# Designing a nanobody against a Leisingera HMA domain

The target is an HMA domain-containing protein from Leisingera sp. ANG-M7.

Target sequence: MSIVGWRPGVRTIDLINKVKDLKSCRLGVAKREVDLLLASGDFQIGFEIDADDWEEVVRELNSIGVDVEISEGN

Starting nanobody, numbered sequentially like the target: QVQLVESGGGSVQAGGSLRLSCAASGQTSILSSLGWFRQAPGKEREGVAALSTEYHAKYYADSVKGRFTVSLDNAKNTVYLQMNSLKPEDTALYYCAASSNGLPRFRRPESWDYWGQGTQVTVSA

Computed backbone of the complex, before any changes:
């Protein structure tokens, strides 16, 4: 699963915390990736997600204000 | 009731590109997902690419990721499939599909409510 874009009104702090949790990384790493996402049209935040959890994650990321792409077997 | 009409199929050599279009008409306001399936002779119908307008999400089969792009023109109620770097294994009848479910099962054709008649794509070696 990848975060590939953002919409006006994106909740940046919630996004940083969600990226930290999804990637199991340090807060500073998550913030850097979110900053790159917001600054560049080409940057994407990639992570693996359990097939059982993907619907909940899609709903949550949408409510935060980002666009996602999902592919099978990536 | 919703009607879906595909166009843009044809024959192309490997490495070529095609763009499929699917025009939606009727009660289109109830649709929250639109997508593309394909079926080669003797094979099961498979999901290719889809999008959810409700959840701002796009889905791709692993075999087409990076080569195919799904997009929507809301003003025209038209979903597109841009197919680049085509391979002979992409040869199939391509179907447009739609659902009122914003997160339909991408791999399960039975979870999609409306279907087009299909457009043929043929890729020569």
């Amino acid at each position: 699963m990848s975060i590939v874009g953002w919409r006006p009104g994106v909740r940046t702090i919630d996004l940083i915390n969600k990226v930290k949790d999804l990637k199991s990384c340090r807060l500073g790493v998550a913030k850097r990736e979110v900053d790159l996402l917001l600054a560049s049209g080409d940057f994407q935040i990639g992570f693996e997600i359990d097939a059982d959890d993907w619907e909940e994650v899609v709903r949550e990321l949408n409510s935060i204000g980002v666009d996602v792409e999902i592919s099978e077997g990536n | 009731q919703v009607q879906l009409v595909e166009s843009g199929g044809g024959s192309v050599q490997a490495g070529g590109s095609l763009r499929l279009s699917c025009a939606a008409s009727g009660q289109t306001s109830i649709l929250s997902s639109l997508g593309w399936f394909r079926q080669a002779p003797g094979k099961e119908r498979e999901g290719v690419a889809a999008l959810s307008t409700e959840y701002h999400a796009k889905y791709y089969a692993d075999s087409v990721k990076g080569r195919f792009t799904v997009s929507l023109d809301n003003a025209k109620n038209t979903v597109y499939l841009q197919m680049n770097s085509l391979k002979p294994e992409d040869t199939a009848l391509y179907y447009c599909a739609a659902s009122s479910n914003g997160l339909p099962r991408f791999r399960r054709p039975e979870s999609w409510d409306y279907w087009g008649q299909g457009t043929q794509v043929t890729v020569s070696a």

All structures and binding outcomes here are computed predictions, not laboratory measurements.

## Round 1

The first replacement, Glu54Asp, shortens a binder CDR2 residue whose backbone hydrogen-bonds to target Asn62. Predicted affinity decreases, and the starting design stays. The variant has no reliable pose, and the original backbone contact does not explain why side-chain length should matter.

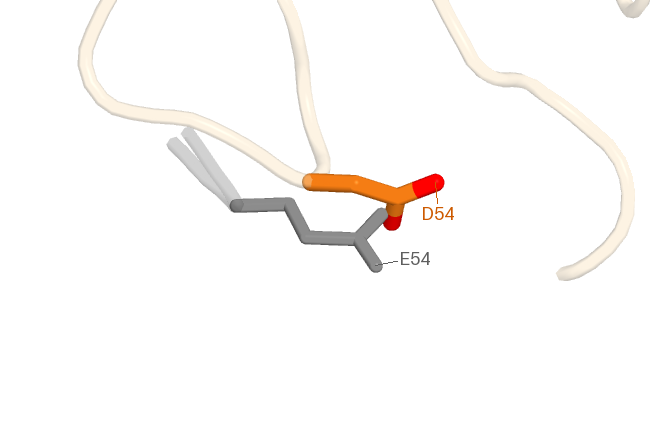
Glu54Asp, with no target residue near enough to draw; close-ups show old side chains in gray, new ones in orange and target residues in blue. In every panel, a dashed line is a polar contact in that particular model; only those that persist from model to model count as bonds in the text.

## Round 2

Tyr59His, Leu103Asn and Arg107Gly come together. In CDR2, Tyr59 rests against target Trp54 and Ile70. In CDR3, Leu103 lies on the target helix at Trp54, Glu55, Val58 and Arg59, while Arg107 grazes target Glu72.

The variant is predicted to bind worse and is dropped. It cannot be placed with confidence. Smaller, more polar side chains probably cover this hydrophobic patch poorly.

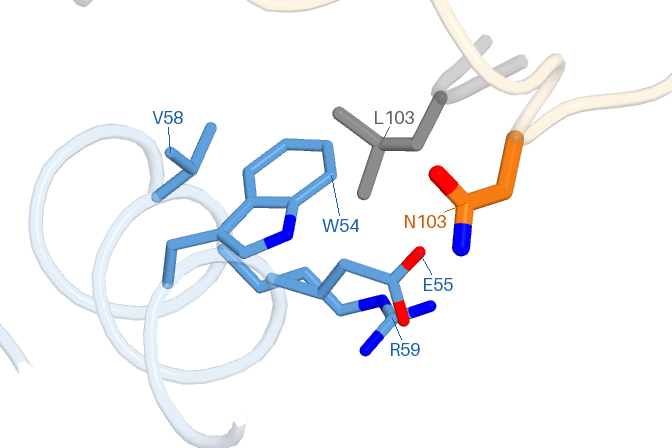
Leu103Asn, overlaid on the earlier pose, with target Trp54, Glu55, Val58 and Arg59.

## Round 3

Tyr59Phe and Leu103Phe revisit the binder residues covering target Trp54, Ile70 and the adjoining helix. Predicted affinity increases greatly, and both are kept.

Phe59 contacts target Ile70, and Phe103 meets target Trp54, Glu55 and Val58. Binder Tyr55 gains a hydrogen bond to target Glu55, and the backbone bond to target Asn62 passes from binder Glu54 to His56. Nonpolar rings plausibly suit this patch, though neither can be credited alone.

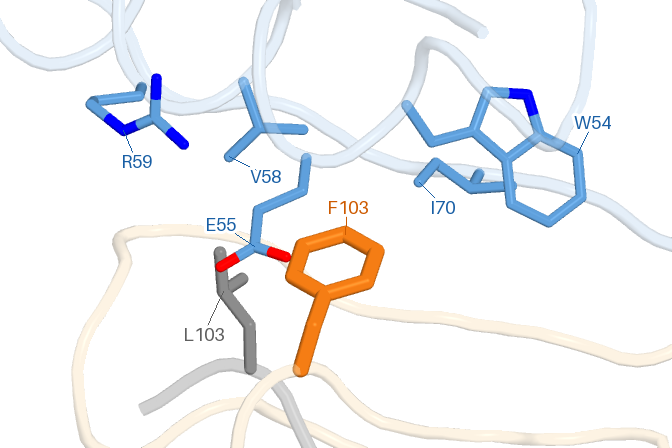
Leu103Phe with target Trp54, Glu55, Val58, Arg59 and Ile70.

## Round 4

Phe106Leu changes a CDR3 residue lying against target Glu72. It is superior by the score and is carried forward.

Leu106 keeps that contact and adds a hydrogen bond from its backbone. Binder Phe103 reaches target Ile70, and binder Arg105 bonds to the backbone of target Ala51, although binder Asp62 loses contacts with target Glu72. The smaller side chain may let CDR3 settle in this particular design.

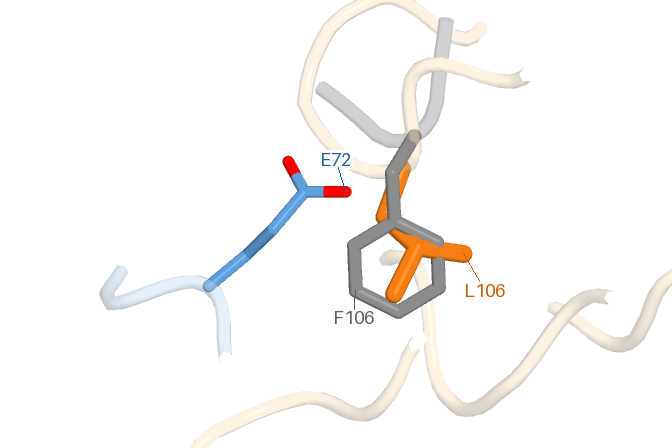
Phe106Leu beside target Glu72.

## Round 5

Tyr55Arg and Ala57Leu alter CDR2. Tyr55 hydrogen-bonds to target Glu55 and covers target Val58 and Arg59; Ala57 only brushes target Val58 and Val68.

The pair is expected to reduce affinity sharply and is discarded. No dependable pose emerges. Repulsion from target Arg59 or crowding by the leucine could contribute.

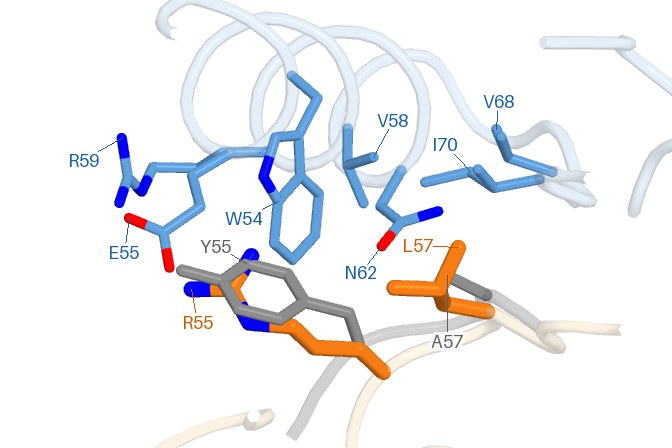
Tyr55Arg and Ala57Leu with target Glu55, Val58, Arg59 and Val68.

## Round 6

Next come His56Leu and Lys58Asn. Binder His56 touches target Arg7, Asn62 and Asp67, and its backbone bonds to target Asn62 and Val68. Binder Lys58 pairs backbone to backbone with target Val68 and Ile70.

Predicted affinity decreases, so neither is retained. The backbone bonds survive, while Leu56 loses target Asp67. Removing lysine's positive charge near an acidic target strand may be a cost.

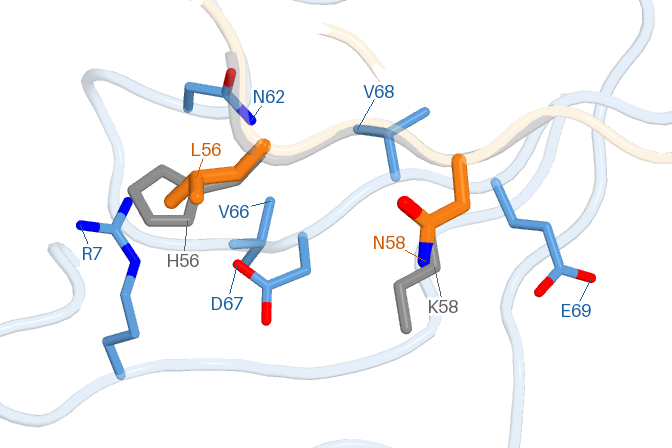
His56Leu and Lys58Asn with target Arg7, Asn62, Asp67, Val68 and Glu69.

## Round 7

This round combines Tyr55Leu, Ala57Val and Gly102Ala. Binder Tyr55 lies across target Glu55, Val58 and Arg59, binder Ala57 skims target Val58 and Val68, and Gly102 in CDR3 has no lasting contact.

The design is predicted to bind better and becomes the best design so far. Val57 now nestles against target Val58, Val68 and Ile70. Leu55 keeps target Val58 and Arg59 but gives up the hydrogen bond, and Ala102 stays out of contact. Filling the hydrophobic space between the target's helix and strand may outweigh lost contacts, including binder Phe103 with target Ile70 and binder Arg105 with target Ala51.

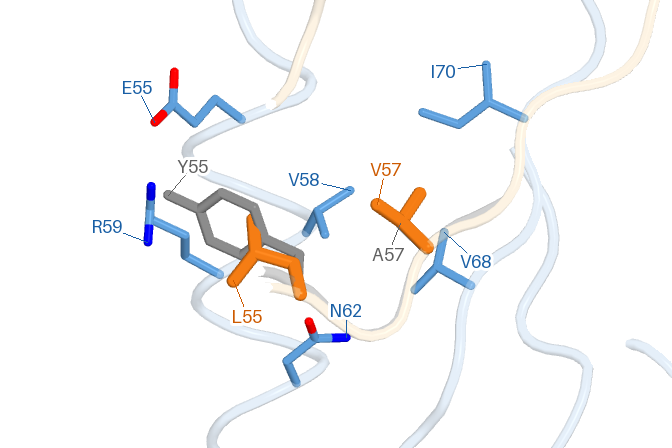
Tyr55Leu and Ala57Val with target Val58, Arg59, Val68 and Ile70.

## Round 8

His56Ala removes the binder ring that touches target Arg7, Asn62 and Asp67. Predicted affinity is essentially unchanged, and histidine stays. Ala56 loses target Arg7 but preserves both backbone bonds, suggesting that the main chain matters more here than the ring.

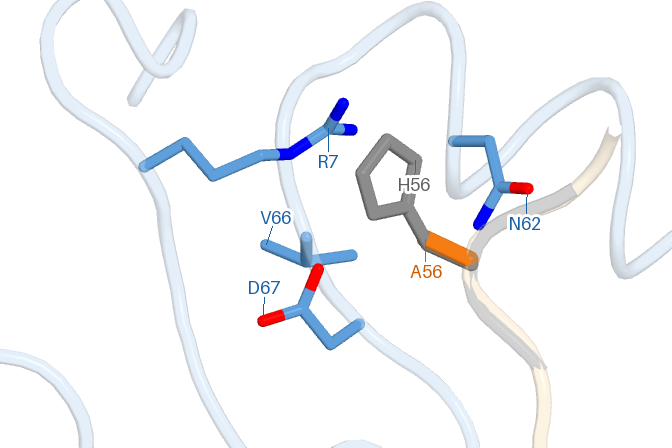
His56Ala with target Arg7, Asn62 and Asp67.

## Round 9

Pro104Ala and Leu106His modify CDR3, where Pro104 grazes target Glu72 and Leu106 both contacts and hydrogen-bonds to it. The variant is about level by the score and is not adopted.

Ala104 makes no lasting contact, and His106 loses the backbone bond. New hydrogen bonds, from binder His56 to target Asp67 and binder Asp62 to target Glu72, may compensate.

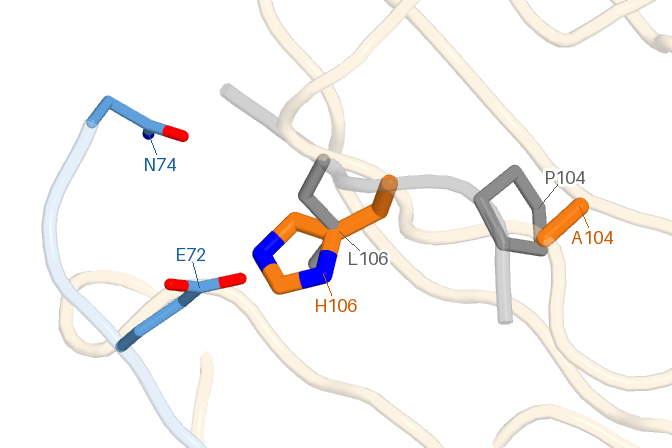
Leu106His and Pro104Ala with target Glu72 and Asn74.

## Round 10

The replacements are Val57Leu, Phe59Asn and Leu106His. Binder Val57 sits among target Val58, Val68 and Ile70, binder Phe59 on target Ile70, and binder Leu106 on target Glu72.

Predicted affinity decreases steeply, and the set is rejected. Leu57 keeps the same partners, Asn59 adds a hydrogen bond to target Glu72, and His106 nearly loses contact. Even a new salt bridge between binder Arg105 and target Glu55 is not enough. Since His106 was tolerated in round 9, the lost ring or the longer leucine is the likelier cause.

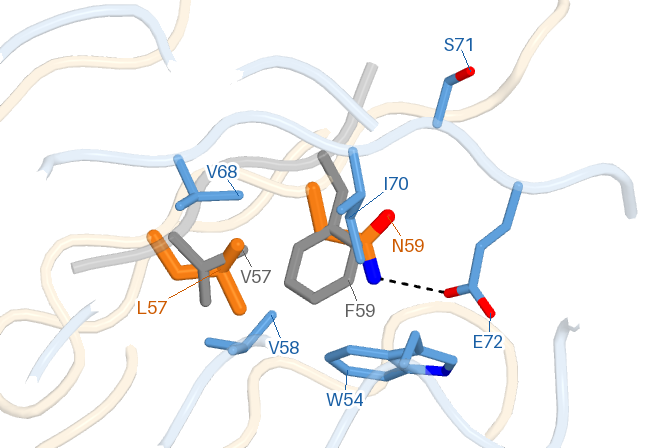
Val57Leu and Phe59Asn with target Val58, Val68, Ile70 and Glu72.

## Round 11

Leu55Tyr, Phe103Leu and Leu106Phe restore three starting residues. Binder Leu55 and Phe103 cover the target helix, and binder Leu106 meets target Glu72.

This combination is predicted to bind much worse and is set aside. Tyr55 adds target Asn62, Leu103 trades target Val58 for Arg59, and Phe106 lacks the backbone bond. Binder His56 loses its bond to target Asn62, and binder Arg105 leaves target Trp54. A poorer fit along the helix is a plausible cause.

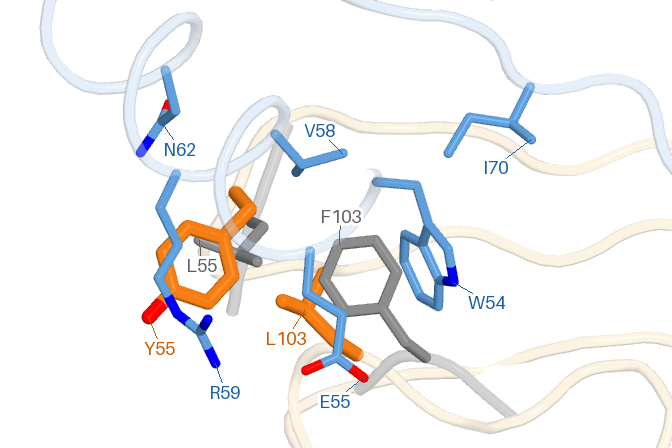
Phe103Leu and Leu55Tyr with target Trp54, Glu55, Val58, Arg59 and Asn62.

## Round 12

Leu106Phe now appears alone, at the binder's contact with target Glu72. It is expected to leave affinity about the same, and leucine remains.

The backbone bond disappears, while binder Asp62 gains contacts with target Glu72 and Gly73. Leucine's advantage in round 4 thus seems to depend on its surroundings, and the loss in round 11 points toward binder positions 55 and 103.

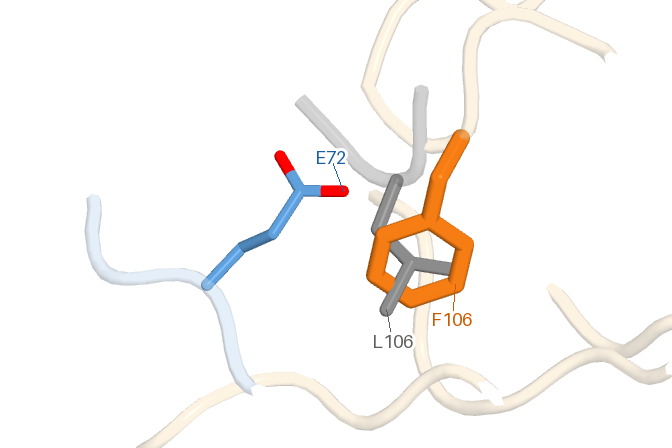
Leu106Phe beside target Glu72.

## Round 13

Lys58Arg and Phe59Tyr join Leu106Phe. Binder Lys58 pairs with the target strand, binder Phe59 covers target Ile70, and binder Leu106 touches target Glu72.

The result is far inferior by the score and is not kept. Arg58 gains a salt bridge to target Glu69, and Tyr59 and Phe106 keep their partners, but binder Phe103 and Arg105 both lose target Trp54. Uncovering that tryptophan may cost more than the salt bridge supplies.

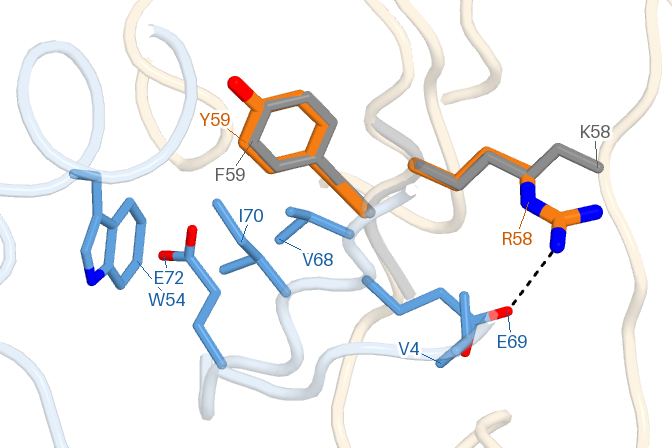
Lys58Arg and Phe59Tyr with target Trp54, Val68, Glu69 and Ile70.

## Round 14

Val57Ala and Lys58Arg change the binder residue tucked against target Val58, Val68 and Ile70, along with its strand-pairing neighbor. They are expected to reduce affinity and are dropped.

Arg58 again reaches target Glu69, but Ala57 loses target Ile70 and scarcely meets the two valines. Leaving this hydrophobic space unfilled is a likely penalty.

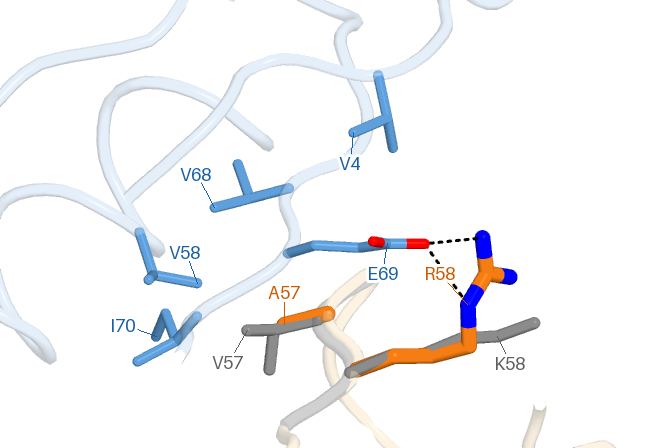
Lys58Arg and Val57Ala with target Val58, Val68, Glu69 and Ile70.

## Round 15

Lys58Tyr and Leu106Tyr put rings at the binder's contacts with the target strand and target Glu72. Predicted affinity decreases greatly, so both are discarded.

Tyr58 keeps its backbone bonds, while Tyr106 shifts to target Trp54, Ile70 and Asn74. Binder Phe59 loses target Ile70, and binder Tyr60 and Asp62 lose their backbone pairing with target Glu72. Tyr106 may be displacing these contacts.

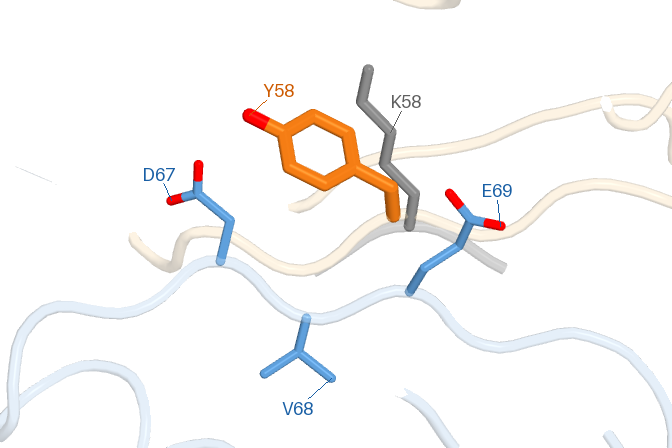
Lys58Tyr with target Asp67, Val68 and Glu69.

## Round 16

Val57Ile, Phe103Trp and Arg107Lys are combined. Binder Val57 sits between the target's helix and strand, binder Phe103 covers target Trp54, Glu55 and Val58, and binder Arg107 brushes target Glu72 and Gly73.

The variant is predicted to bind far worse and is rejected. Ile57 keeps its partners, Trp103 adds target Ile70, and Lys107 bonds to the backbone of target Gly73. However, binder His56 loses its bond to target Asn62, and binder Arg105 leaves target Trp54. The extra bulk may overfill the patch.

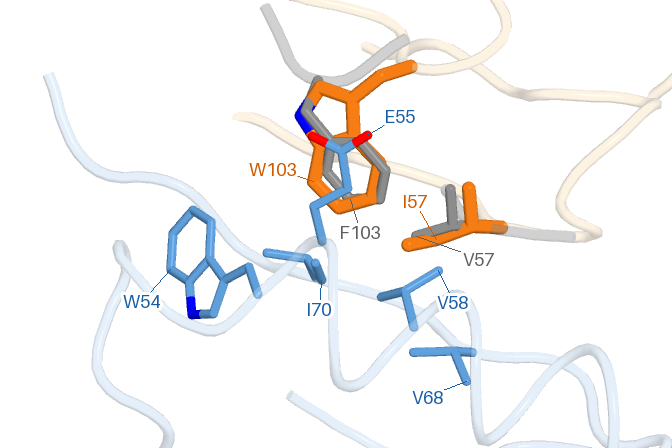
Phe103Trp and Val57Ile with target Trp54, Glu55, Val58, Val68 and Ile70.

## Round 17

Leu55Gln and Arg105Phe replace a CDR2 residue on target Val58 and Arg59 and a CDR3 residue on target Trp54. The pair is inferior by the score and is not adopted.

Gln55 retains only target Arg59. Phe105 contacts target Trp54, but binder Phe103 no longer does. Weaker hydrophobic coverage of the helix may be responsible.

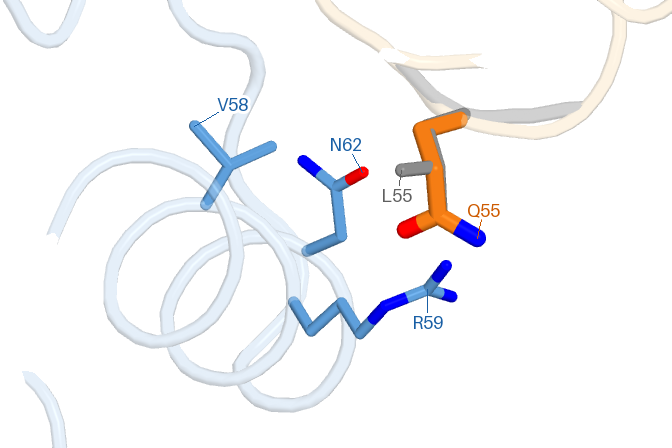
Leu55Gln with target Val58, Arg59 and Asn62.

## Round 18

Ser33Asn accompanies Phe59Tyr and Arg105Phe. Ser33 in CDR1 has no stable target contact, binder Phe59 meets target Ile70, and binder Arg105 meets target Trp54.

These replacements are expected to reduce affinity substantially and are dropped. Tyr59 and Phe105 keep the same partners and Asn33 gains none, so the contacts leave the loss unexplained.

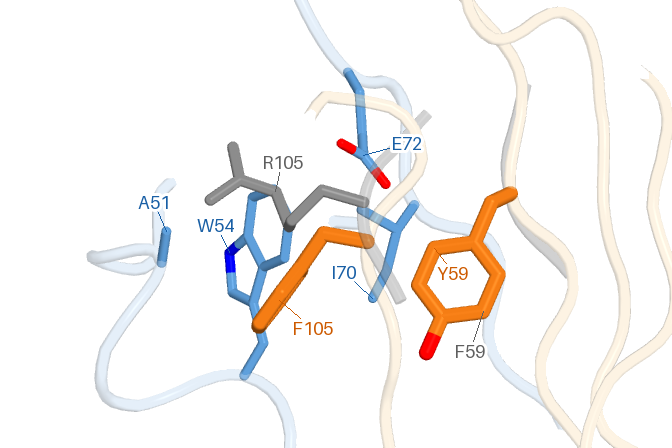
Arg105Phe and Phe59Tyr with target Ala51, Trp54, Ile70 and Glu72.

## Round 19

Phe59Tyr is paired with Pro104Ser, changing the binder ring on target Ile70 and the proline that grazes target Glu72. Predicted affinity decreases, and the best design so far stands.

Tyr59 still contacts target Ile70, while Ser104 has no lasting partner. Every variant restoring Tyr59 fares worse, suggesting that its hydroxyl suits this nonpolar site poorly, although the replacement never appears alone.

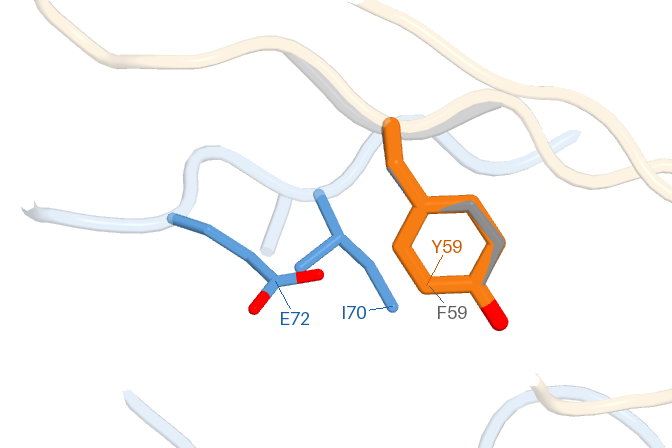
Phe59Tyr with target Ile70 and Glu72.

## The final design and what the target wants

The best design overall comes from round 7 and carries Tyr55Leu, Ala57Val, Tyr59Phe, Gly102Ala, Leu103Phe and Phe106Leu. It is predicted to bind far better than the start, with a confidently modelled interface.

Final sequence: QVQLVESGGGSVQAGGSLRLSCAASGQTSILSSLGWFRQAPGKEREGVAALSTELHVKFYADSVKGRFTVSLDNAKNTVYLQMNSLKPEDTALYYCAASSNAFPRLRRPESWDYWGQGTQVTVSA

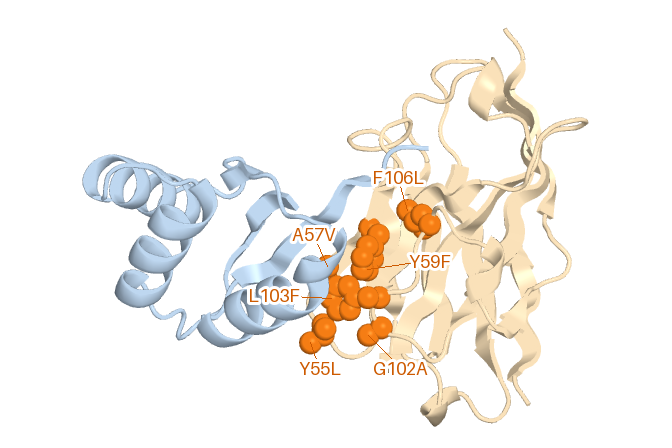
The final complex, with the target pale blue, the binder pale orange and side chains that differ from the start as orange spheres.

The predictions favor a binder whose backbone, at positions 56, 58, 60 and 62, pairs with target Val68, Ile70 and Glu72. Beside this pairing, they favor closely fitted nonpolar side chains: Leu55 on target Val58 and Arg59, Val57 between helix and strand, Phe59 on target Ile70, and Phe103 on target Trp54, Glu55 and Val58. Most of these preferences are inferred from combined replacements.

Binder position 56 tolerates alanine, and position 106 accepts leucine or phenylalanine in the final design. Binder Glu54, Lys58 and Arg105 are best left alone, as no variant replacing them comes out ahead. The predictions discourage polar side chains at binder positions 55, 59 and 103, anything larger or smaller than valine at 57, and tryptophan at 103. They also discourage gaining a salt bridge or hydrogen bond at the expense of hydrophobic coverage or backbone pairing.